# A helical minibinder against a sweetgum B3 domain

The starting design was a 64-residue minibinder with two helices, and it settled into no reliable position on its target, a TF-B3 domain-containing protein from Liquidambar formosana.

Target: MAAFDLNSYPWAIRKQLTASDVNGSSRLLLPTESVEDHVLTYFDQLRIAEIESKRGARVVVRDVDTNSEHHLTFKRWPSTNSYVLINNWKHDFVRRKNLRQGDEILLLWNRSESAFYFSALLHHAAAI

Starting design: DEEEDLKALASYKKNLARLKKKYASGGLSKKERQAVKKQIKLTIPDIAASKESIKDIREAKREQ

Modelled complex:
Amino acid sequence: MAAFDLNSYPWAIRKQLTASDVNGSSRLLLPTESVEDHVLTYFDQLRIAEIESKRGARVVVRDVDTNSEHHLTFKRWPSTNSYVLINNWKHDFVRRKNLRQGDEILLLWNRSESAFYFSALLHHAAAI
Amino acid sequence: DEEEDLKALASYKKNLARLKKKYASGGLSKKERQAVKKQIKLTIPDIAASKESIKDIREAKREQ
Repeated sequence: MAAFDLNSYPWAIRKQLTASDVNGSSRLLLPTESVEDHVLTYFDQLRIAEIESKRGARVVVRDVDTNSEHHLTFKRWPSTNSYVLINNWKHDFVRRKNLRQGDEILLLWNRSESAFYFSALLHHAAAI
Repeated sequence: DEEEDLKALASYKKNLARLKKKYASGGLSKKERQAVKKQIKLTIPDIAASKESIKDIREAKREQ
């Protein structure tokens, strides 16, 4: 595989981490419109049913910064129409990468591998 | 875990109450009032997300 170039990659989802993304429970809240436009448009009916189920859908999240593979759960919270990555988010990303409030993360759904690609911009702007 | 979410939720509610009291005080400059208002806006989604996370954890426990 050629060297991965973050600037040439079509990162469809960008989020600045909030307090609740890095504290409390193991979950990342995703921007709803970005998920609907850039992830769910590629899901078949079975996969949609899984993310809307109480259990959610198991997904692979590949951290391109460390070339590592992690297993999380992708789920819809219906009362707020929110999408989350849960189970192992805190252990595998927040703690492992020392992610903090204000850090920017990038996500892309890779259709051919049926996986999320992840990168974090660890040199966040200082909290102002 | 549910206990960590409950602690975080309590902390966010306490901080929101503090920020609302500060915003209502008469001693802030225009810049300070705007900064506090922004902090209030950022805290409300954290409260909502924590409540949803607690609900989700409780639902998962019922399925076991």

Structures and binding outcomes here were all predicted from models, not measured. Each design was built on the current lead, the best so far, and its changes were carried forward only if it took over that role.

## Helix 2 and the target's strands

Glu52Asp, placed in the starting design, shifted predicted binding unfavorably. It shortened an acidic side chain on the binder's helix 2, but with neither version dependably docked, no contact could explain the loss.

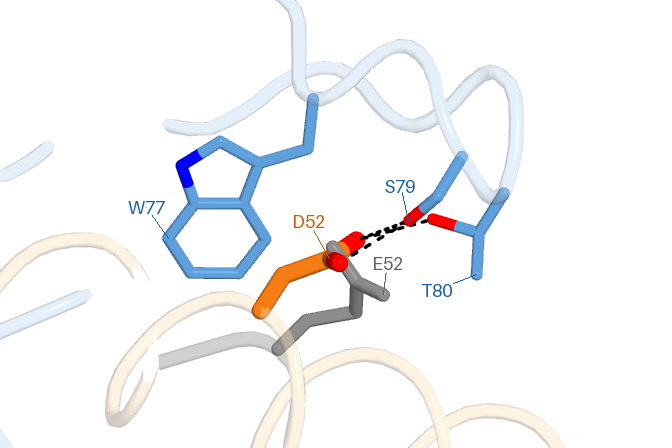
Glu52Asp near target Trp77, Ser79 and Thr80, with the old side chain gray, the new one orange and target residues blue. In every panel, a dashed line is a polar contact in that particular model; the discussion ignores those that don't recur across predictions.

The predicted affinity conferred by Ser50Thr exceeded that of the starting design, making this the current lead. The binder now had a defined pose, with Thr50 hydrogen-bonded to Arg27 on a target strand. Threonine keeps serine's hydroxyl, and its added methyl may have helped orient it.

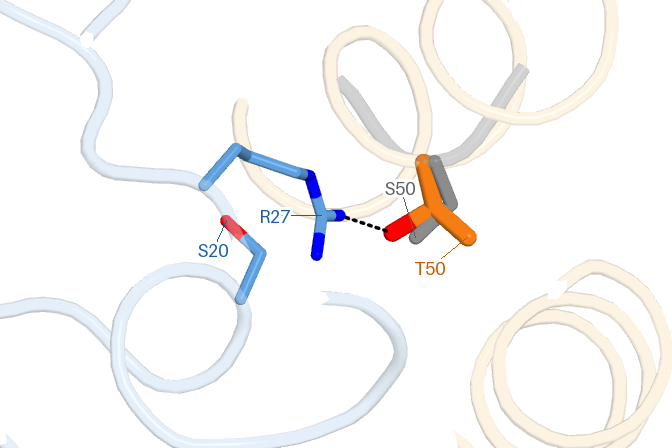
Ser50Thr with target Ser20 and Arg27.

## Both helices around target Ser25 and Trp77

Carrying Asp5Thr and Ser53Trp, the binder was severely impaired in predicted binding. On helix 1, Asp5 had rested against the target's loop residue Ser25, hydrogen-bonding to its side chain and backbone. On helix 2, Ser53 had also bonded to Ser25 while lying against target Trp77. The pose became uncertain, and either the lost carboxylate or the bulky indole could have been responsible.

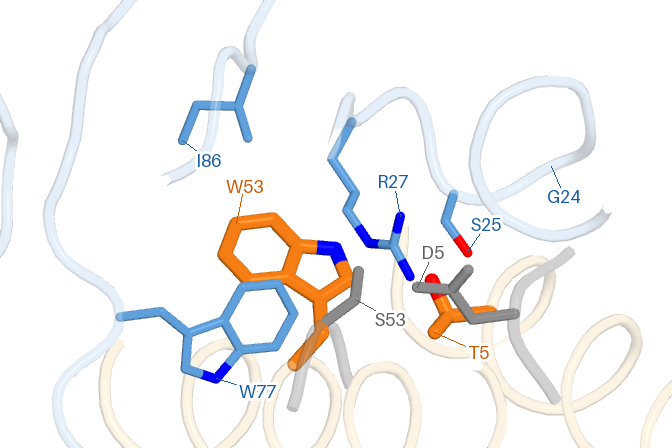
Ser53Trp, from the design with Asp5Thr, among target Gly24, Ser25, Arg27, Trp77 and Ile86.

With Ala8Val, computed affinity fell far below that of the current lead. Ala8, on helix 1, had only grazed target Gly24, too little contact to explain why the binder no longer docked reliably. Valine's branching close to the backbone, which suits helices poorly, may have mattered.

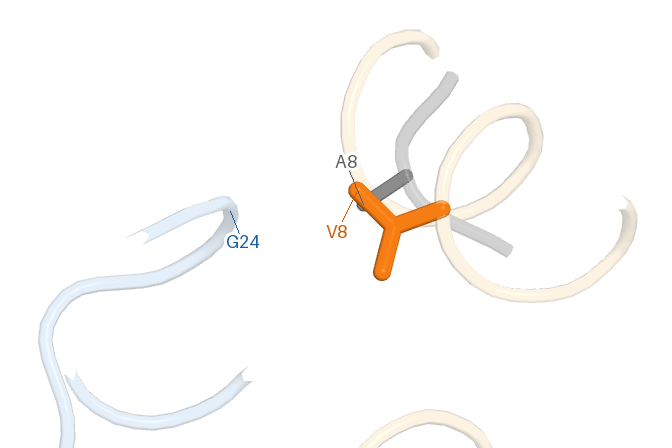
Ala8Val beside target Gly24.

The predicted outcome for Glu52Arg was a large loss against the current lead. Glu52 had lain against target Trp77 and hydrogen-bonded to Ser79, and no clear pose survived the change. Glutamate can accept a bond from a serine hydroxyl, whereas the longer, positive arginine is a donor and probably could not take its place.

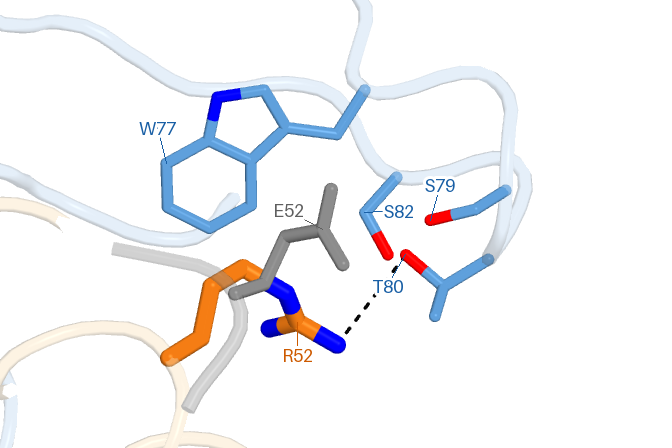
Glu52Arg near target Trp77, Ser79, Thr80 and Ser82.

Asp46Asn with Glu52Tyr greatly destabilized the modelled complex, leaving its arrangement uncertain. Asp46, on helix 2, had nestled against target Ala19 and Ser20, hydrogen-bonding to Thr18 and to Ser20's side chain and backbone. An amide would likely support that network less well, while tyrosine removed the carboxylate facing Ser79. The two effects could not be separated.

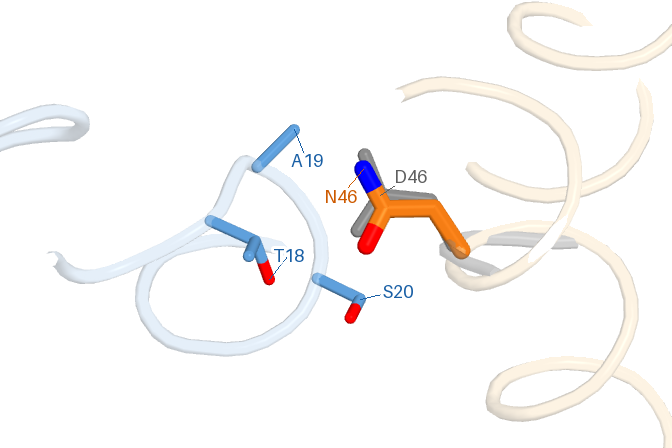
Asp46Asn by target Thr18, Ala19 and Ser20, with the variant laid onto the earlier design's pose.

## The binder's ends and the middle of the site

Asp1Ser and Ala60Met together shifted predicted binding favorably, and both passed into the current lead. The binder's first residue brushed target Ser25 before and after. Late in helix 2, Ala60 had made no lasting contact, whereas Met60 reached target Lys54. Methionine suits the hydrocarbon stem of a lysine, a plausible source of the gain, though neither change was tested alone.

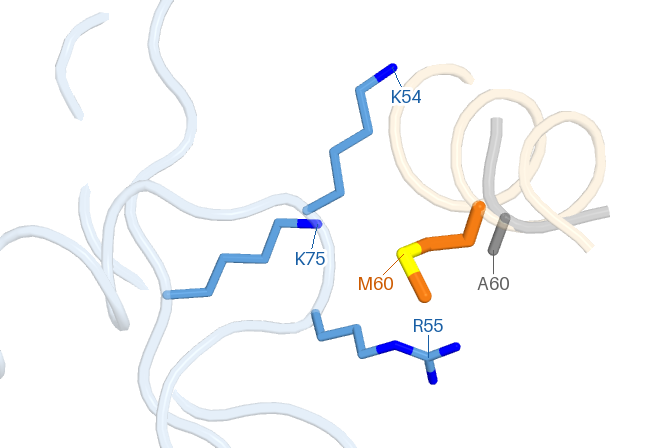
Ala60Met with target Lys54, Arg55 and Lys75.

The affinity predicted for Ser1Ala, Tyr12Arg and Ala49Glu trailed far behind the current lead's, and the docking became unreliable. Ser1 had made only a glancing contact, but Tyr12 on helix 1 had covered target Ala19 and Ser20 and hydrogen-bonded to their backbone. Ala49, on helix 2, had lightly touched target Ser20, Arg27, Leu29 and Trp77. Losing the ring or crowding that enclosed spot with glutamate could each have done harm.

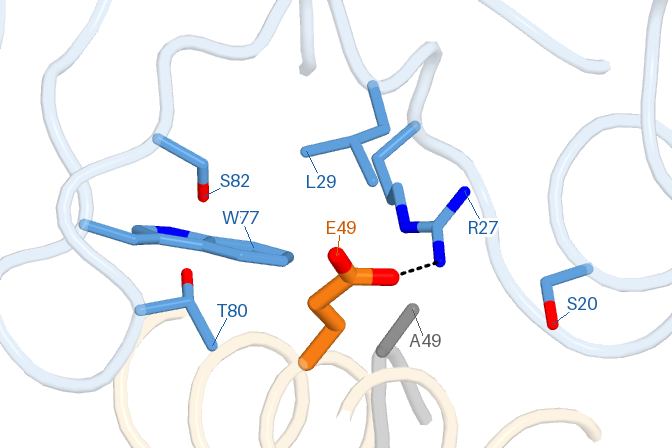
Ala49Glu among target Ser20, Arg27, Leu29, Trp77, Thr80 and Ser82.

Carrying Glu52Leu, the binder was predicted to bind much more weakly than the current lead and had no settled pose. Leucine could in principle pack against target Trp77 as glutamate had, but could not bond to Ser79. With the arginine and aspartate results, this suggested that both the carboxylate and its reach mattered.

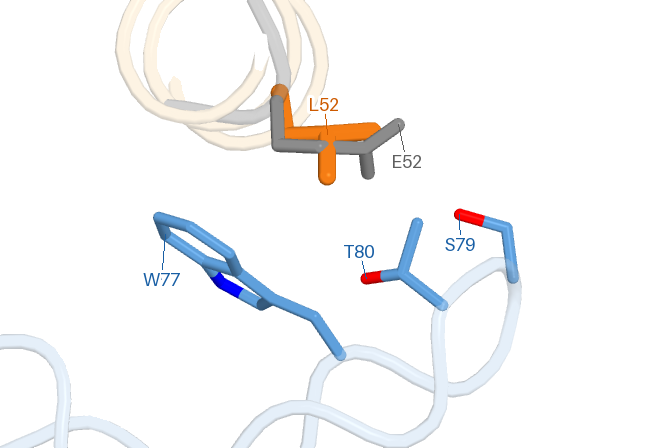
Glu52Leu facing target Trp77, Ser79 and Thr80.

## Target loops and the flanking lysines

With Asp5Asn, predicted affinity dropped steeply from the current lead's, and the pose was lost. Asparagine nearly matches aspartate in shape but swaps one accepting oxygen for a donor group and carries no charge. The paired hydrogen bonds to target Ser25 therefore seemed to depend on the carboxylate.

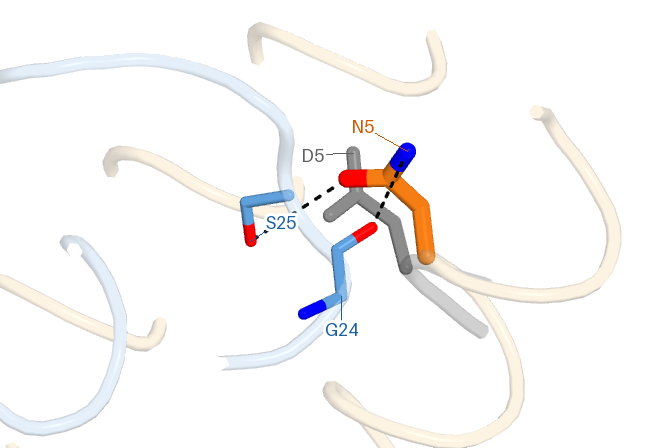
Asp5Asn at target Gly24 and Ser25.

For Tyr12Leu, Met60Arg and Glu63Arg, the computed outcome was a heavy loss, although the binder stayed docked. Leu12 merely skimmed target Ser20, giving up tyrosine's packing and backbone bonds. Arg60 left target Lys54 for faint contacts with Ile86 and Asn87. Arg63 still lay against Lys54, but put like charges together where glutamate had formed a salt bridge. Elsewhere, binder Glu4 lost contact with Gly24, and Asp46 traded packing on Ala19 for Thr18. Any of the three changes could have contributed.

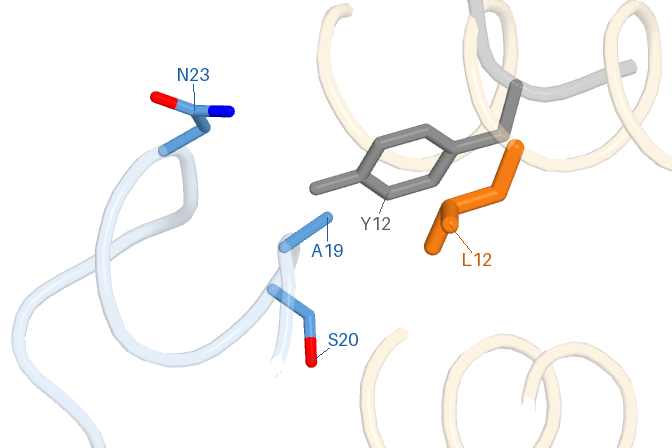
Tyr12Leu beside target Ala19, Ser20 and Asn23.

Asp56Lys with Ile57Phe strongly destabilized the predicted complex, and no dependable pose remained. On helix 2, Asp56 had paired with target Lys75 and leaned on Trp77, while Ile57 had just reached Ser25. Setting lysine against lysine was a likely penalty, though the larger phenylalanine may also have interfered.

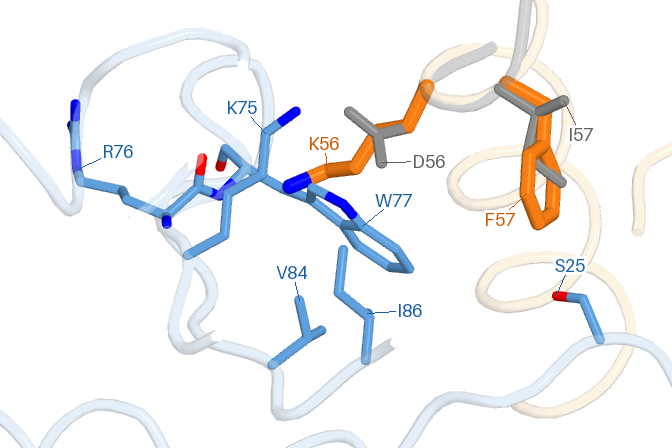
Asp56Lys and Ile57Phe near target Ser25, Lys75, Arg76, Trp77, Val84 and Ile86, with the variant laid onto the earlier design's pose.

Asp5Glu, placed in the current lead, shifted predicted binding sharply for the worse and left the docking unresolved. The charge was kept, so the extra methylene presumably carried the carboxylate out of register with target Ser25. Alongside Asp5Asn, this pointed to a need for both charge and short reach.

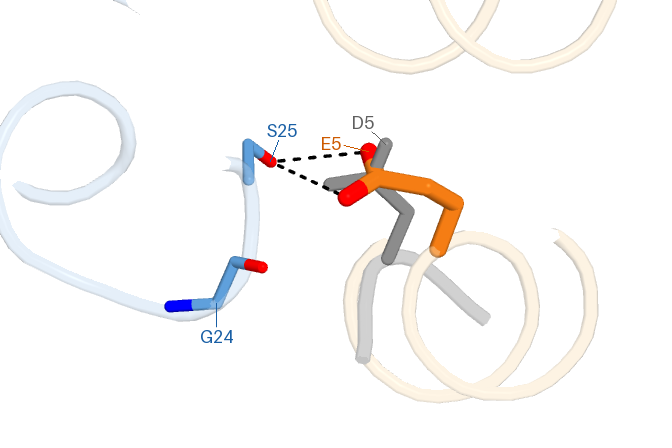
Asp5Glu at target Gly24 and Ser25.

The modelled affinity conferred by Glu2Asp, Ala8Phe and Glu63Asp surpassed the current lead's, and all three were kept. Phe8 spread over target Asn23 and Gly24, where alanine had hardly reached. A flat ring can lie on the exposed backbone around a glycine, as the short, branched valine presumably could not. Asp63 preserved the packing and salt bridge with Lys54, and Asp2 picked up a light touch on Ser25. That serine also gained a hydrogen bond from the backbone of binder Ser1 and lost the one from Ser53. No single change could be credited.

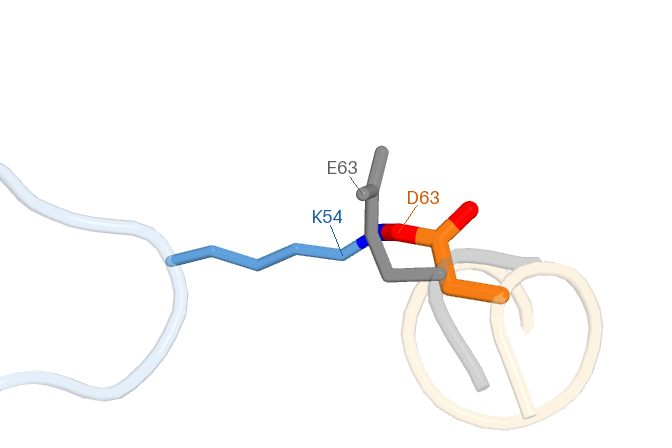
Glu63Asp beside target Lys54.

## Earlier turns of helix 2

Carrying Pro45Ile, the binder improved in predicted binding and became the current lead. Proline had made no persistent contact, and isoleucine only just met Leu29 on a target strand. That small hydrophobic contact may have helped, as may restoring a backbone amide to the helix just before binder Asp46.

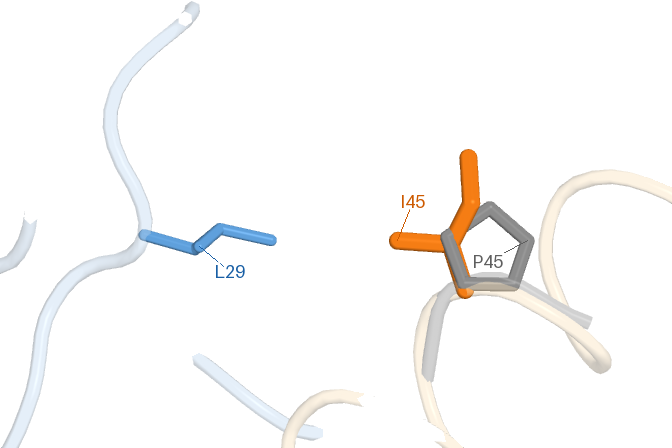
Pro45Ile near target Leu29.

With Lys38Arg, computed affinity roughly matched the current lead's, and the change was not kept. Neither side chain engaged the target steadily, so exchanging one positive residue for another had little to act on.

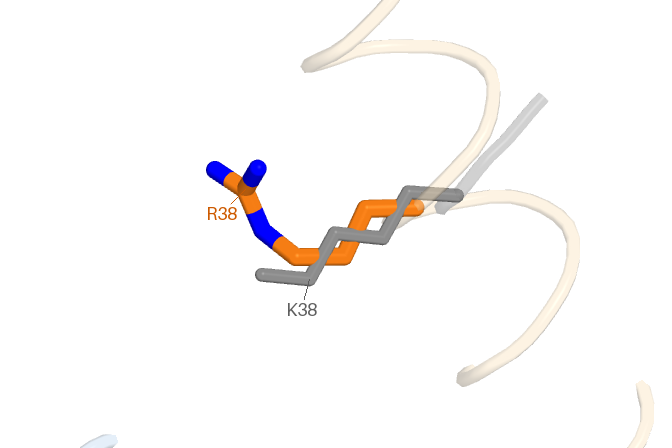
Lys38Arg, with no target residue close enough to be drawn.

## What the target asks of a binder

The best design was the Pro45Ile lead, which also carried Asp1Ser, Glu2Asp, Ala8Phe, Ser50Thr, Ala60Met and Glu63Asp. It was predicted to bind far better than the start, through a confidently modelled interface.

Final design: SDEEDLKFLASYKKNLARLKKKYASGGLSKKERQAVKKQIKLTIIDIAATKESIKDIREMKRDQ

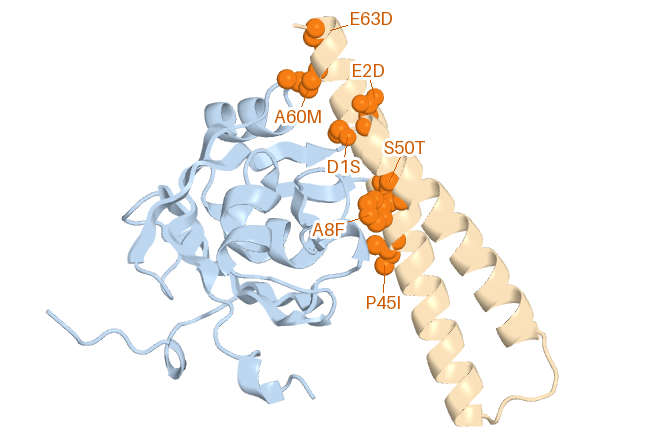
The final complex, with the target pale blue, the binder pale orange and side chains that differ from the start as orange spheres.

The predictions favored precisely placed carboxylates facing the target's hydroxyls: binder Asp5 at Ser25 and Glu52 at Ser79, both supported by single changes, and probably Asp46 at Thr18 and Ser20. Acidic residues also met the target's lysines, with Glu4 at Lys90, Asp56 at Lys75, and Asp63 or glutamate at Lys54.

The favored packing, judged from combined changes, put aromatic rings on helix 1, with Phe8 over target Asn23 and Gly24 and Tyr12 over Ala19 and Ser20. On helix 2, Met60 lay against Lys54, while Glu52, Ser53 and Asp56 shared Trp77. Thr50 and Ile45 each improved predicted binding alone, though neither was a main contact in the final model.

The models argued against altering the charge or length of binder residues 5 and 52, and against valine at 8. Less directly, they discouraged large side chains at 49 and 53, removing the ring at 12, and positive charges opposite the target's lysines.